The target is a DUF403 domain-containing protein from Burkholderiales: MLSRTADHLFWMSRYTERAENTARMLDVNYQTSLLPQSQAVAQMGWQGLLSISELLYSYKERHGEIQAREVMDFMVKDESNPSSIMSCLSAARENARAVRGALTTEVWETQNTTWLEVKRMIKSGDFEKTLRSFLSG

The starting design is a 71-residue minibinder: MGEPSVFEKFYKKFAKLRKLLVKEDKKVAKKSKKAAKKLKKAERKAKRKGLFSPGNDKLDKAIEKIIKKYL

Predicted starting complex, target first:
């Protein structure tokens, strides 16, 4: 039981880190996109994010042209993208469920709170506020 | 200017959770040789899988390049 718990905790941390890294790349690209730049340069930044993540081909299958909003949606909430923030959080939560009885209250509640708060921010308009601020520039 | 982006809110929450999970996983691994072996096996498997692993120089350098180009 301890080896199973250690394994699930490890993969919970790996999926959480993948979501963290995805969010960091999105933030860097979002912040640099707020600076004056040409549309071609902006598109190259978003294409670079997809290329670094090895997601360019799967993005193009679903969306075609690289557009900032579509890239942000793909990387945040598209559950068919296994590297999206929503997909990574779902995978982390399923690992937590598999060993729930062996987790401390602190670990379980922190995992659950993170899941609920991030879902709310994606669906309740915080994500849309960030997109709206970007598009007005 | 002063309000963090939604992406910053995300990665700060994820970093806090990740650190807790790593700490708890190490605690469990100390309780059992079998658990410690399982953790080391999982770590080797994750290193082979690649792109989002901790310390991925390629990703870190790409982020730095983007920052230097625009900031």
């Amino acid at each position: 039981m301890l080896s199973r718990t250690a394994d699930h905790l490890f993969w919970m941390s790996r999926y959480t880190e993948r979501a963290e890294n995805t969010a960091r790349m999105l933030d860097v690209n979002y912040q640099t996109s707020l600076l004056p730049q040409s549309q071609a340069v902006a598109q190259m930044g978003w294409q670079g994010l997809l290329s670094i993540s090895e997601l360019l081909y799967s993005y193009k299958e679903r969306h075609g042209e690289i557009q900032a909003r579509e890239v942000m949606d793909f990387m945040v909430k598209d559950e068919s993208n296994p590297s999206s923030i929503m997909s990574c959080l779902s995978a982390a939560r399923e690992n937590a469920r598999a060993v729930r009885g062996a987790l401390t209250t602190e670990v379980w509640e922190t995992q659950n709170t993170t899941w609920l708060e991030v879902k709310r921010m994606i669906k309740s308009g915080d994500f849309e506020k960030t997109l709206r601020s970007f598009l007005s520039g | 200017m002063g309000e963090p982006s939604v992406f910053e809110k995300f990665y700060k929450k994820f970093a806090k959770l990740r650190k807790l999970l790593v700490k708890e996983d190490k605690k469990v691994a100390k309780k059992s040789k079998k658990a410690a072996k399982k953790l080391k096996k999982a770590e080797r498997k994750a290193k082979r899988k690649g792109l989002f692993s901790p310390g991925n120089d390629k990703l870190d350098k790409a982020i730095e390049k983007i920052i230097k180009k625009y900031l």

The site is an extended, largely helical surface. Binder helix 1 runs along it, from a hydrophobic patch around target L26, I85 and F127 toward target L2 and A6. Helix 2 passes over target F10 and W11, and a loop leads on to helix 3. The structures and binding outcomes described here are all computed, not measured. Each round mutates the baseline, meaning the best design so far.

## Round 1: S53P and P54F

Both mutations lie in the loop before helix 3, where neither original residue keeps a steady hold on the target. The pair is predicted to be unfavorable for binding, and the starting design stays. The new residues also find no partner, while binder D25 loses target A6 and F10. Local contacts do not explain this distant effect.

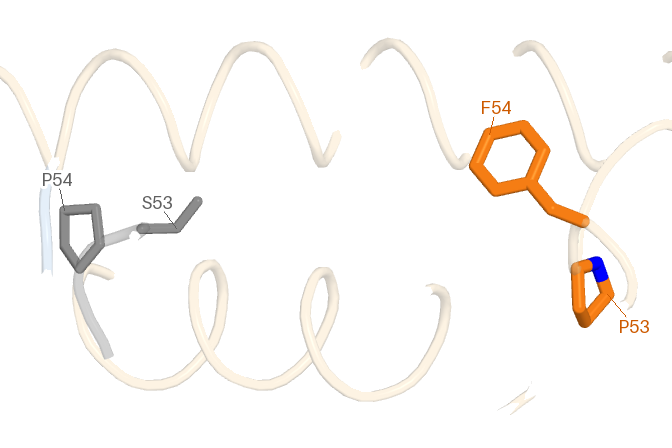
S53P and P54F, with the old binder overlaid on the new pose; close-ups show old side chains in gray, new ones in orange and target residues in blue, though none is near enough here. Only one of the repeated predictions is pictured each time, with dashes for its possible hydrogen bonds; the discussion ignores those that don't recur across predictions.

## Round 2: D25L and N56S

Binder D25, in helix 1, rests against target A6, L9 and F10 and hydrogen-bonds to the F10 backbone. N56, in helix 3, has no stable partner. Upon mutation, the complex is predicted to form more readily, and both changes enter the baseline.

L25 keeps the same neighbors without the hydrogen bond, S56 grazes target E17 and N21, and binder L59 settles against target S13, R14 and E17. Leucine plausibly suits the nonpolar patch better than a carboxylate, which is costly to strip of water, although either mutation could supply the gain.

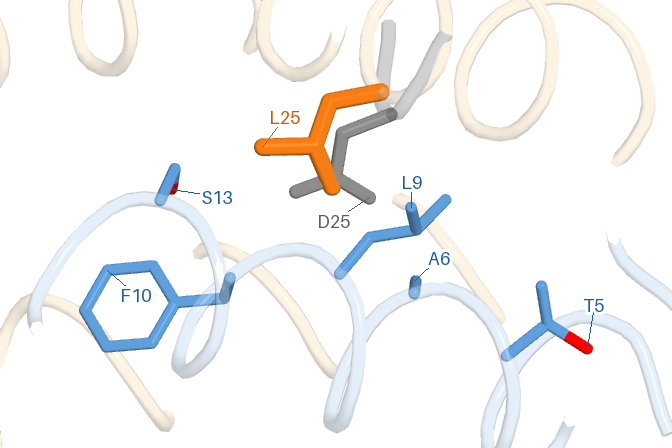
D25L beside target T5, A6, L9, F10 and S13.

## Round 3: Y11A and L59F

Y11, in helix 1, covers target E20, A23, R24 and D27, while L59, in helix 3, meets target S13, R14 and E17. With these mutations, the modelled association seems to improve, and both are carried forward.

A11 retains only target R24. F59 keeps the leucine's neighbors and adds target F10, and binder S56 gains a hydrogen bond to target R14. Aromatic packing may seat helix 3 better, but removing the tyrosine could also contribute.

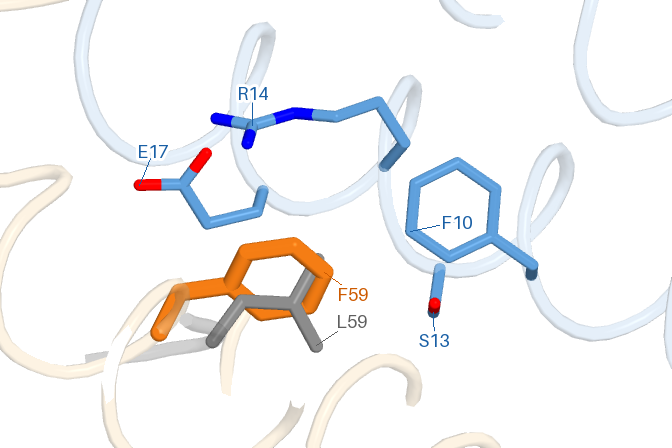
L59F among target F10, S13, R14 and E17.

## Round 4: L21F and K45M

L21, in helix 1, touches target M12 and S13, and K45, in helix 2, leans on target W11. The computed verdict is reduced binding, so the baseline stands.

F21 extends to target T16, V107 and Q111, and M45 stays on the tryptophan, but binder P54 and S56 lose contacts. The larger ring may fit poorly despite touching more of the target.

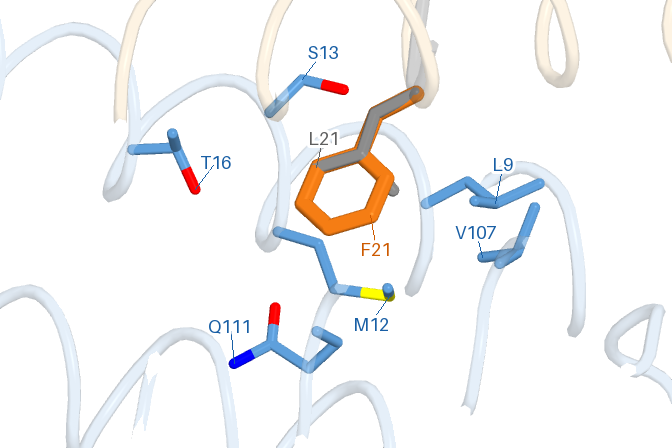
L21F with target M12, S13, T16, V107 and Q111.

## Round 5: K38A and P54F

K38, in helix 2, lies against target S3 and D7. Loop residue P54 now touches target M25 and I52, with its backbone hydrogen-bonded to target N21. The pair is expected to leave the strength of the complex about unchanged and is not adopted.

A38 keeps only target S3. F54 spreads over target R18, N21, M25 and S53, while binder S56 loses its hydrogen bonds. Gains and losses may cancel.

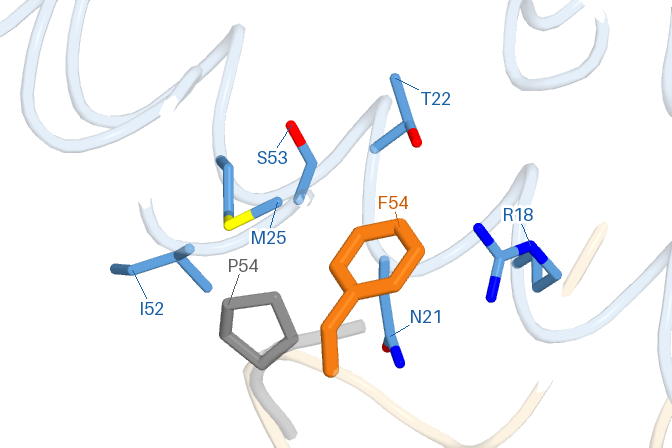
P54F near target R18, N21, M25, I52 and S53.

## Round 6: A15S and S32K

A15, in helix 1, skims target E20 and R24, and S32, in the following loop, touches target L2. These mutations are predicted to be strongly unfavorable for binding and are discarded.

S15 remains marginal. K32 adds a hydrogen bond to target S3, but binder A35 and K38 lose their hold on target L2, S3 and D7. The long lysine may displace the start of helix 2.

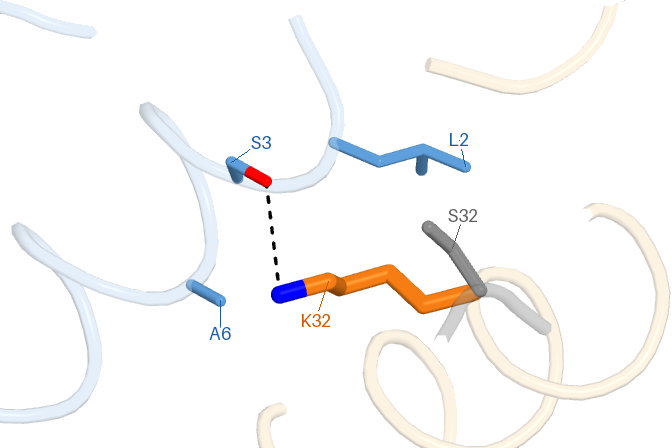
S32K beside target L2, S3 and A6.

## Round 7: L21E and E24Y

In helix 1, L21 sits on target M12 and S13, while E24 touches target L9 and V107 near the like-charged E106. Upon mutation, the complex is predicted to form far less readily, and the baseline is kept.

E21 hydrogen-bonds to target T16 and Y24 to the backbone of target A102, yet the binder shifts and its L25 and V28 lose packing. Burying a charge at position 21 is a plausible cost, though the tyrosine could also drive the shift.

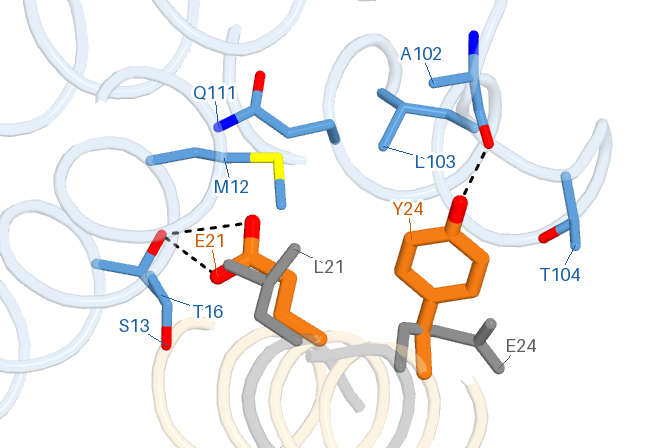
L21E and E24Y with target M12, S13, T16, A102, L103 and T104.

## Round 8: F7A and K38Y

F7, early in helix 1, nestles among target L26, D27, Y30, M72, F127 and T130. Binder K38 meets target S3 and D7. With this pair, the modelled association seems to deteriorate sharply, and neither mutation is retained.

A7 reaches only target D27 and F127, and Y38 only target S3. Since alanine at position 38 appears tolerated in round 5, the vacated aromatic pocket is the likelier cause.

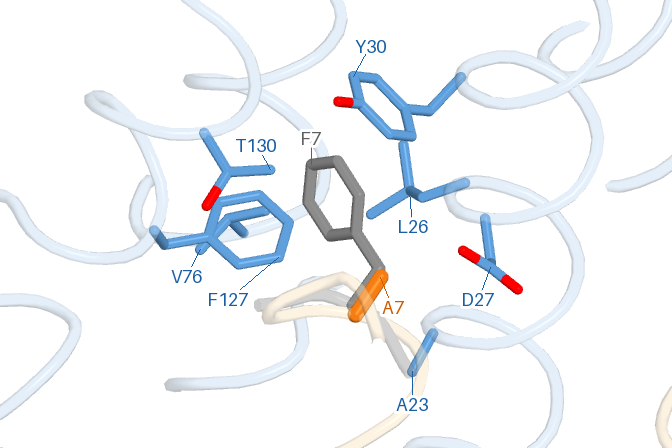
F7A among target L26, D27, Y30, F127 and T130.

## Round 9: L51G and P54A

In the loop before helix 3, L51 lies on target W11 and Y15, and P54 engages target N21, M25 and I52. The predicted verdict is greatly reduced binding, leaving the baseline in place.

Neither replacement holds the target steadily, and binder S32, A35 and K38 lose contacts too. Exchanging leucine and a rigid proline for small residues probably both removes packing and loosens the loop.

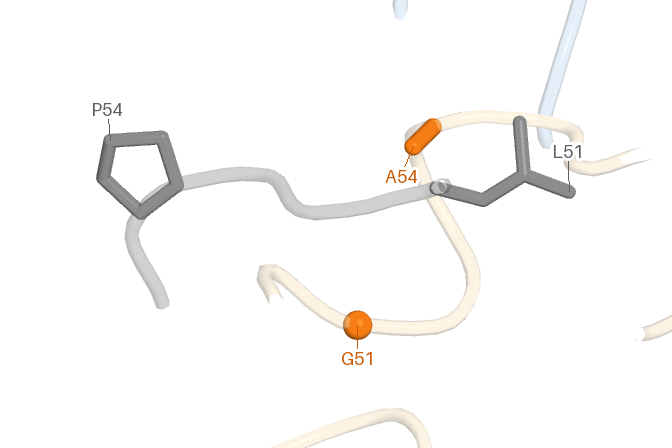
L51G and P54A, with the old binder overlaid on the new pose and no target residue near enough to draw.

## Round 10: L20W and L21Y

These adjacent helix 1 leucines face different patches: L20 meets target E106, V107 and T110, and L21 meets target M12 and S13. The mutations are expected to weaken the complex and are set aside.

W20 keeps the same partners, and Y21 adds target T16 and a hydrogen bond to target Q111. However, binder F14 and L17 lose some packing. As in round 4, a ring at position 21 may be too bulky, although the tryptophan cannot be excluded.

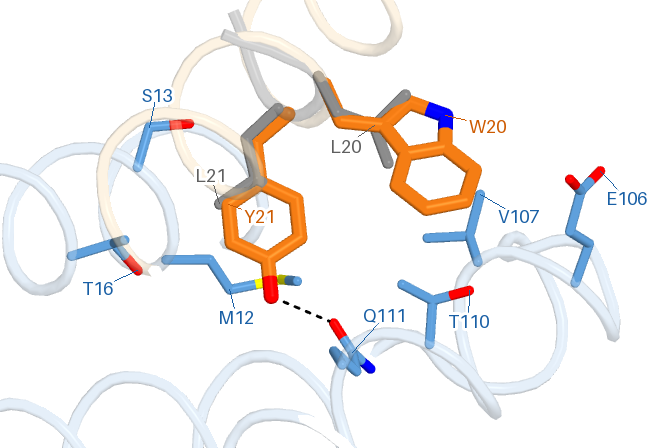
L20W and L21Y with target M12, S13, T16, E106, V107, T110 and Q111.

## Round 11: R18N and V28W

In helix 1, binder R18 touches target E17 and forms a salt bridge with target E20, while V28 rests on target L2 and A6. The pair is predicted to be unfavorable for binding and is dropped.

N18 contacts target S13, T16 and E17 but cannot form the bridge. W28 meets target L2, T5 and L9, and binder A35 comes off L2. Either the lost charge or the added bulk could be responsible.

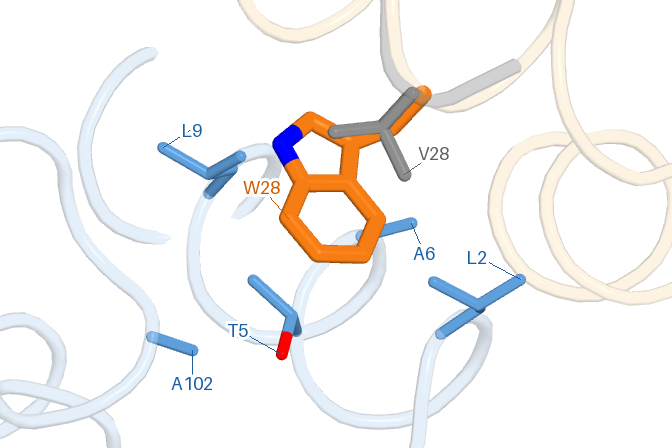
V28W near target L2, T5, A6, L9 and A102.

## Round 12: L20K and G55N

Binder L20 lies across target E106, V107 and T110, and loop residue G55 only brushes target E17 and N21. Upon mutation, the complex is predicted to form about as readily, so the baseline remains.

K20 trades target V107 for a salt bridge with E106, and the N55 backbone hydrogen-bonds to target N21. These polar contacts may merely repay the lost packing.

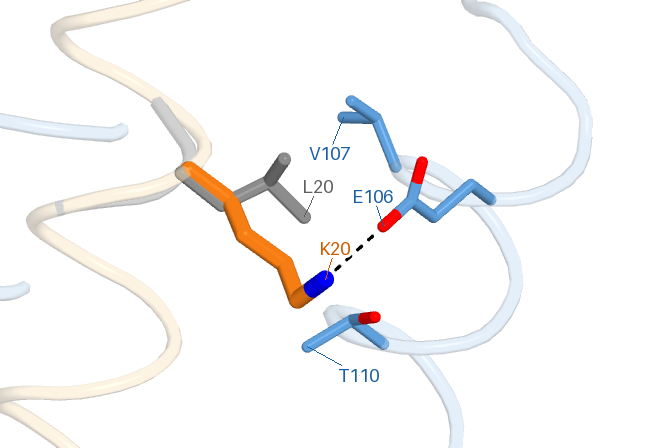
L20K beside target E106, V107 and T110.

## Round 13: K13E and L20I

K13, in helix 1, forms a salt bridge with target E117, and binder L20 covers target E106, V107 and T110. With these mutations, the modelled association seems to hold, and the baseline is unchanged.

I20 preserves the leucine's contacts, while E13 gives up the bridge and touches target V118. In the binder, S53 takes over from S56 in hydrogen bonding to target R14 and E17. The bridge appears dispensable in this setting.

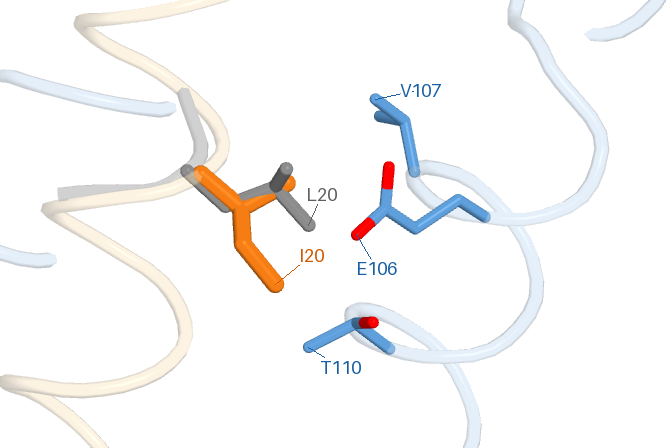
L20I against target E106, V107 and T110.

## Round 14: A15Y and L20T

Binder A15 sits at the fringe of target E20 and R24, and L20 again starts on target E106, V107 and T110. The computed verdict is essentially unchanged binding, and neither mutation is taken up.

Y15 leans on target E20, while T20 keeps only target V107. Unless the tyrosine is compensating, position 20 seems to need little hydrophobic bulk.

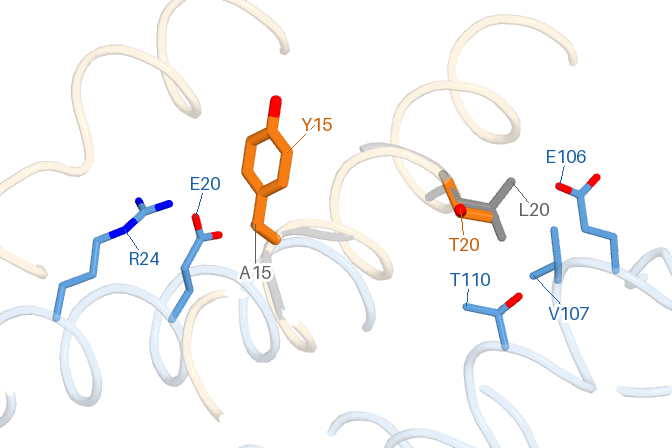
A15Y and L20T with target E20, R24, E106, V107 and T110.

## Round 15: P54Y and F59Y

Binder P54 engages target N21, M25 and I52, and F59 lies against target F10, S13, R14 and E17. The two tyrosines are expected to weaken the complex greatly and are rejected.

Y54 hydrogen-bonds to the backbone of target T22, but Y59 loses target S13 and E17, and contacts at the start of helix 2 fall away. Because a ring at position 54 appears tolerated in round 5, the extra hydroxyl at 59 is the stronger suspect.

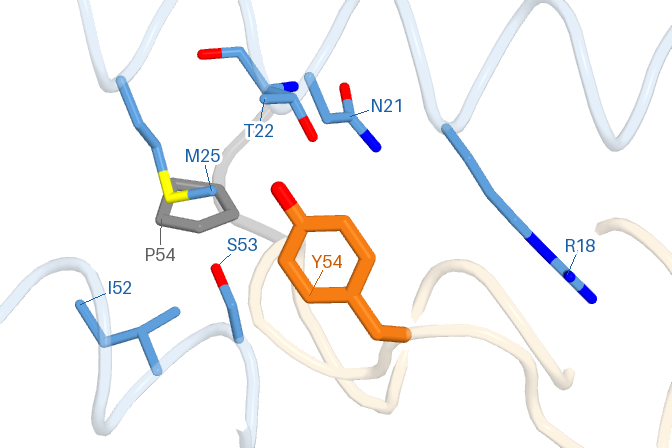
P54Y near target N21, T22, M25, I52 and S53, with the old binder overlaid on the new pose.

## Round 16: K9I and R18K

In helix 1, K9 rests on target M121, and binder R18 touches target E17 while pairing with E20. The mutations are predicted to be neutral for binding, and the baseline stays.

I9 keeps the methionine contact, and K18 forms salt bridges with both glutamates. Each replacement seems able to do its predecessor's job.

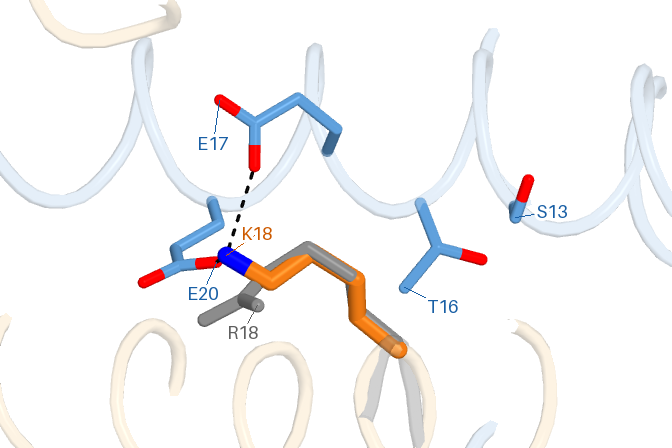
R18K beside target S13, T16, E17 and E20.

## Round 17: F10L and E43L

The binder's F10, in helix 1, fits among target I85, V118, M121 and I122. E43, in helix 2, touches the target's own F10. Upon mutation, the complex is predicted to form about as readily, and the pair is not kept.

L10 retains target V118 and M121, and L43 stays on the target ring. A smaller hydrophobic residue may suffice at position 10, or L43 may offset a loss there.

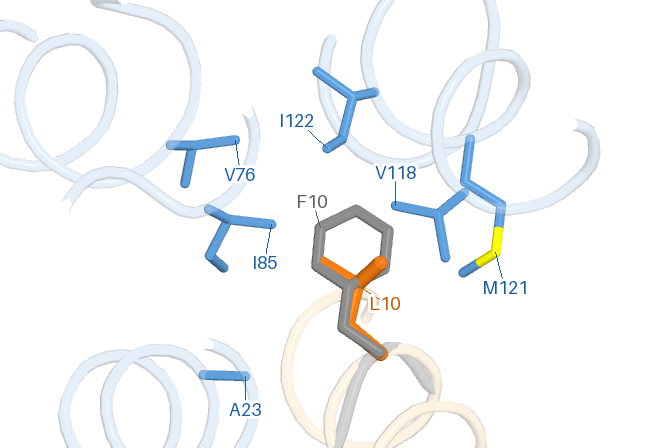
Binder F10L among target V76, I85, V118, M121 and I122.

## Round 18: S56D and F59Q

In helix 3, S56 hydrogen-bonds to target R14, E17 and N21, and F59 covers target F10, S13, R14 and E17. With this pair, the modelled association seems to deteriorate, so the baseline is retained.

D56 keeps only the bond to target N21 and brings a negative charge close to E17. Q59 hydrogen-bonds to target R14 and the F10 backbone. Repulsion, the missing ring, or both probably outweigh these new bonds.

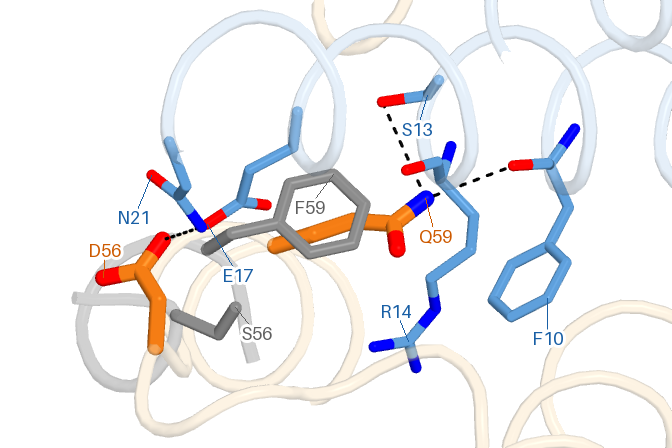
S56D and F59Q with target F10, S13, R14, E17 and N21.

## Round 19: L25F and F59D

Binder L25 sits on target A6, L9 and F10, and F59 spans target F10, S13, R14 and E17. The predicted verdict is greatly reduced binding, and both mutations are discarded.

F25 keeps the leucine's partners, whereas D59 leaves its patch and only grazes target N21. Helix 2 also loses contacts. A short, charged side chain near target E17 is the likelier problem, though the two mutations are not tested apart.

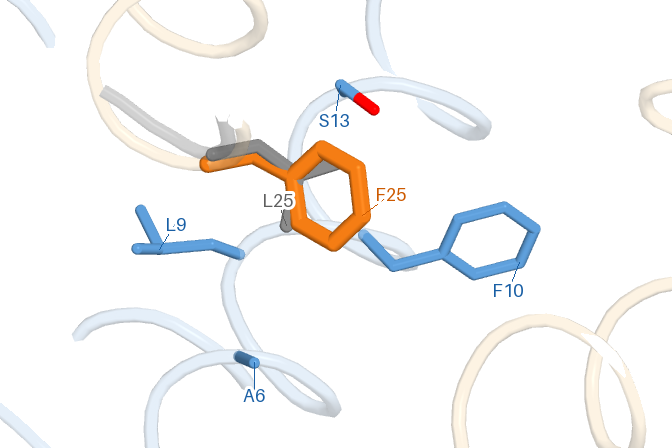
L25F beside target A6, L9, F10 and S13.

## What the target asks of a binder

The best design comes from round 3, carries Y11A, D25L, N56S and L59F, and is predicted to bind far better than the start, with a confidently modelled interface.

Its sequence is: MGEPSVFEKFAKKFAKLRKLLVKELKKVAKKSKKAAKKLKKAERKAKRKGLFSPGSDKFDKAIEKIIKKYL

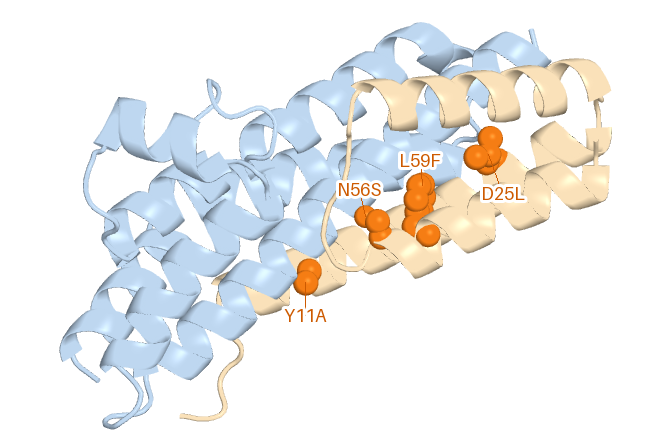
The final complex, with the target in pale blue, the binder in pale orange and the mutated side chains as orange spheres.

The predictions favor a continuous hydrophobic face on binder helix 1, with phenylalanine at 7 and leucines at 21 and 25. Binder F14 and L17 also pack extensively but are untested. On helix 3, they favor phenylalanine at 59, against target F10 and R14, and a small, neutral hydrogen-bonding residue at 56. Binder L51 and P54 appear to secure the preceding loop, and a positive charge at 18 suits target E17 and E20. Positions 9, 10, 13, 20 and 43 allow some latitude, and alanine is enough at 11.

The predictions disfavor designs that shrink F7, put a ring or an acid at 21, put tyrosine, glutamine or aspartate at 59, strip the loop of its side chains, or add bulk at 28 or 32. Because mutations come in pairs, these assignments are inferences, firmest at 21 and 59, where several variants agree. Across the modelled site, a new hydrogen bond seldom repays disturbed hydrophobic packing.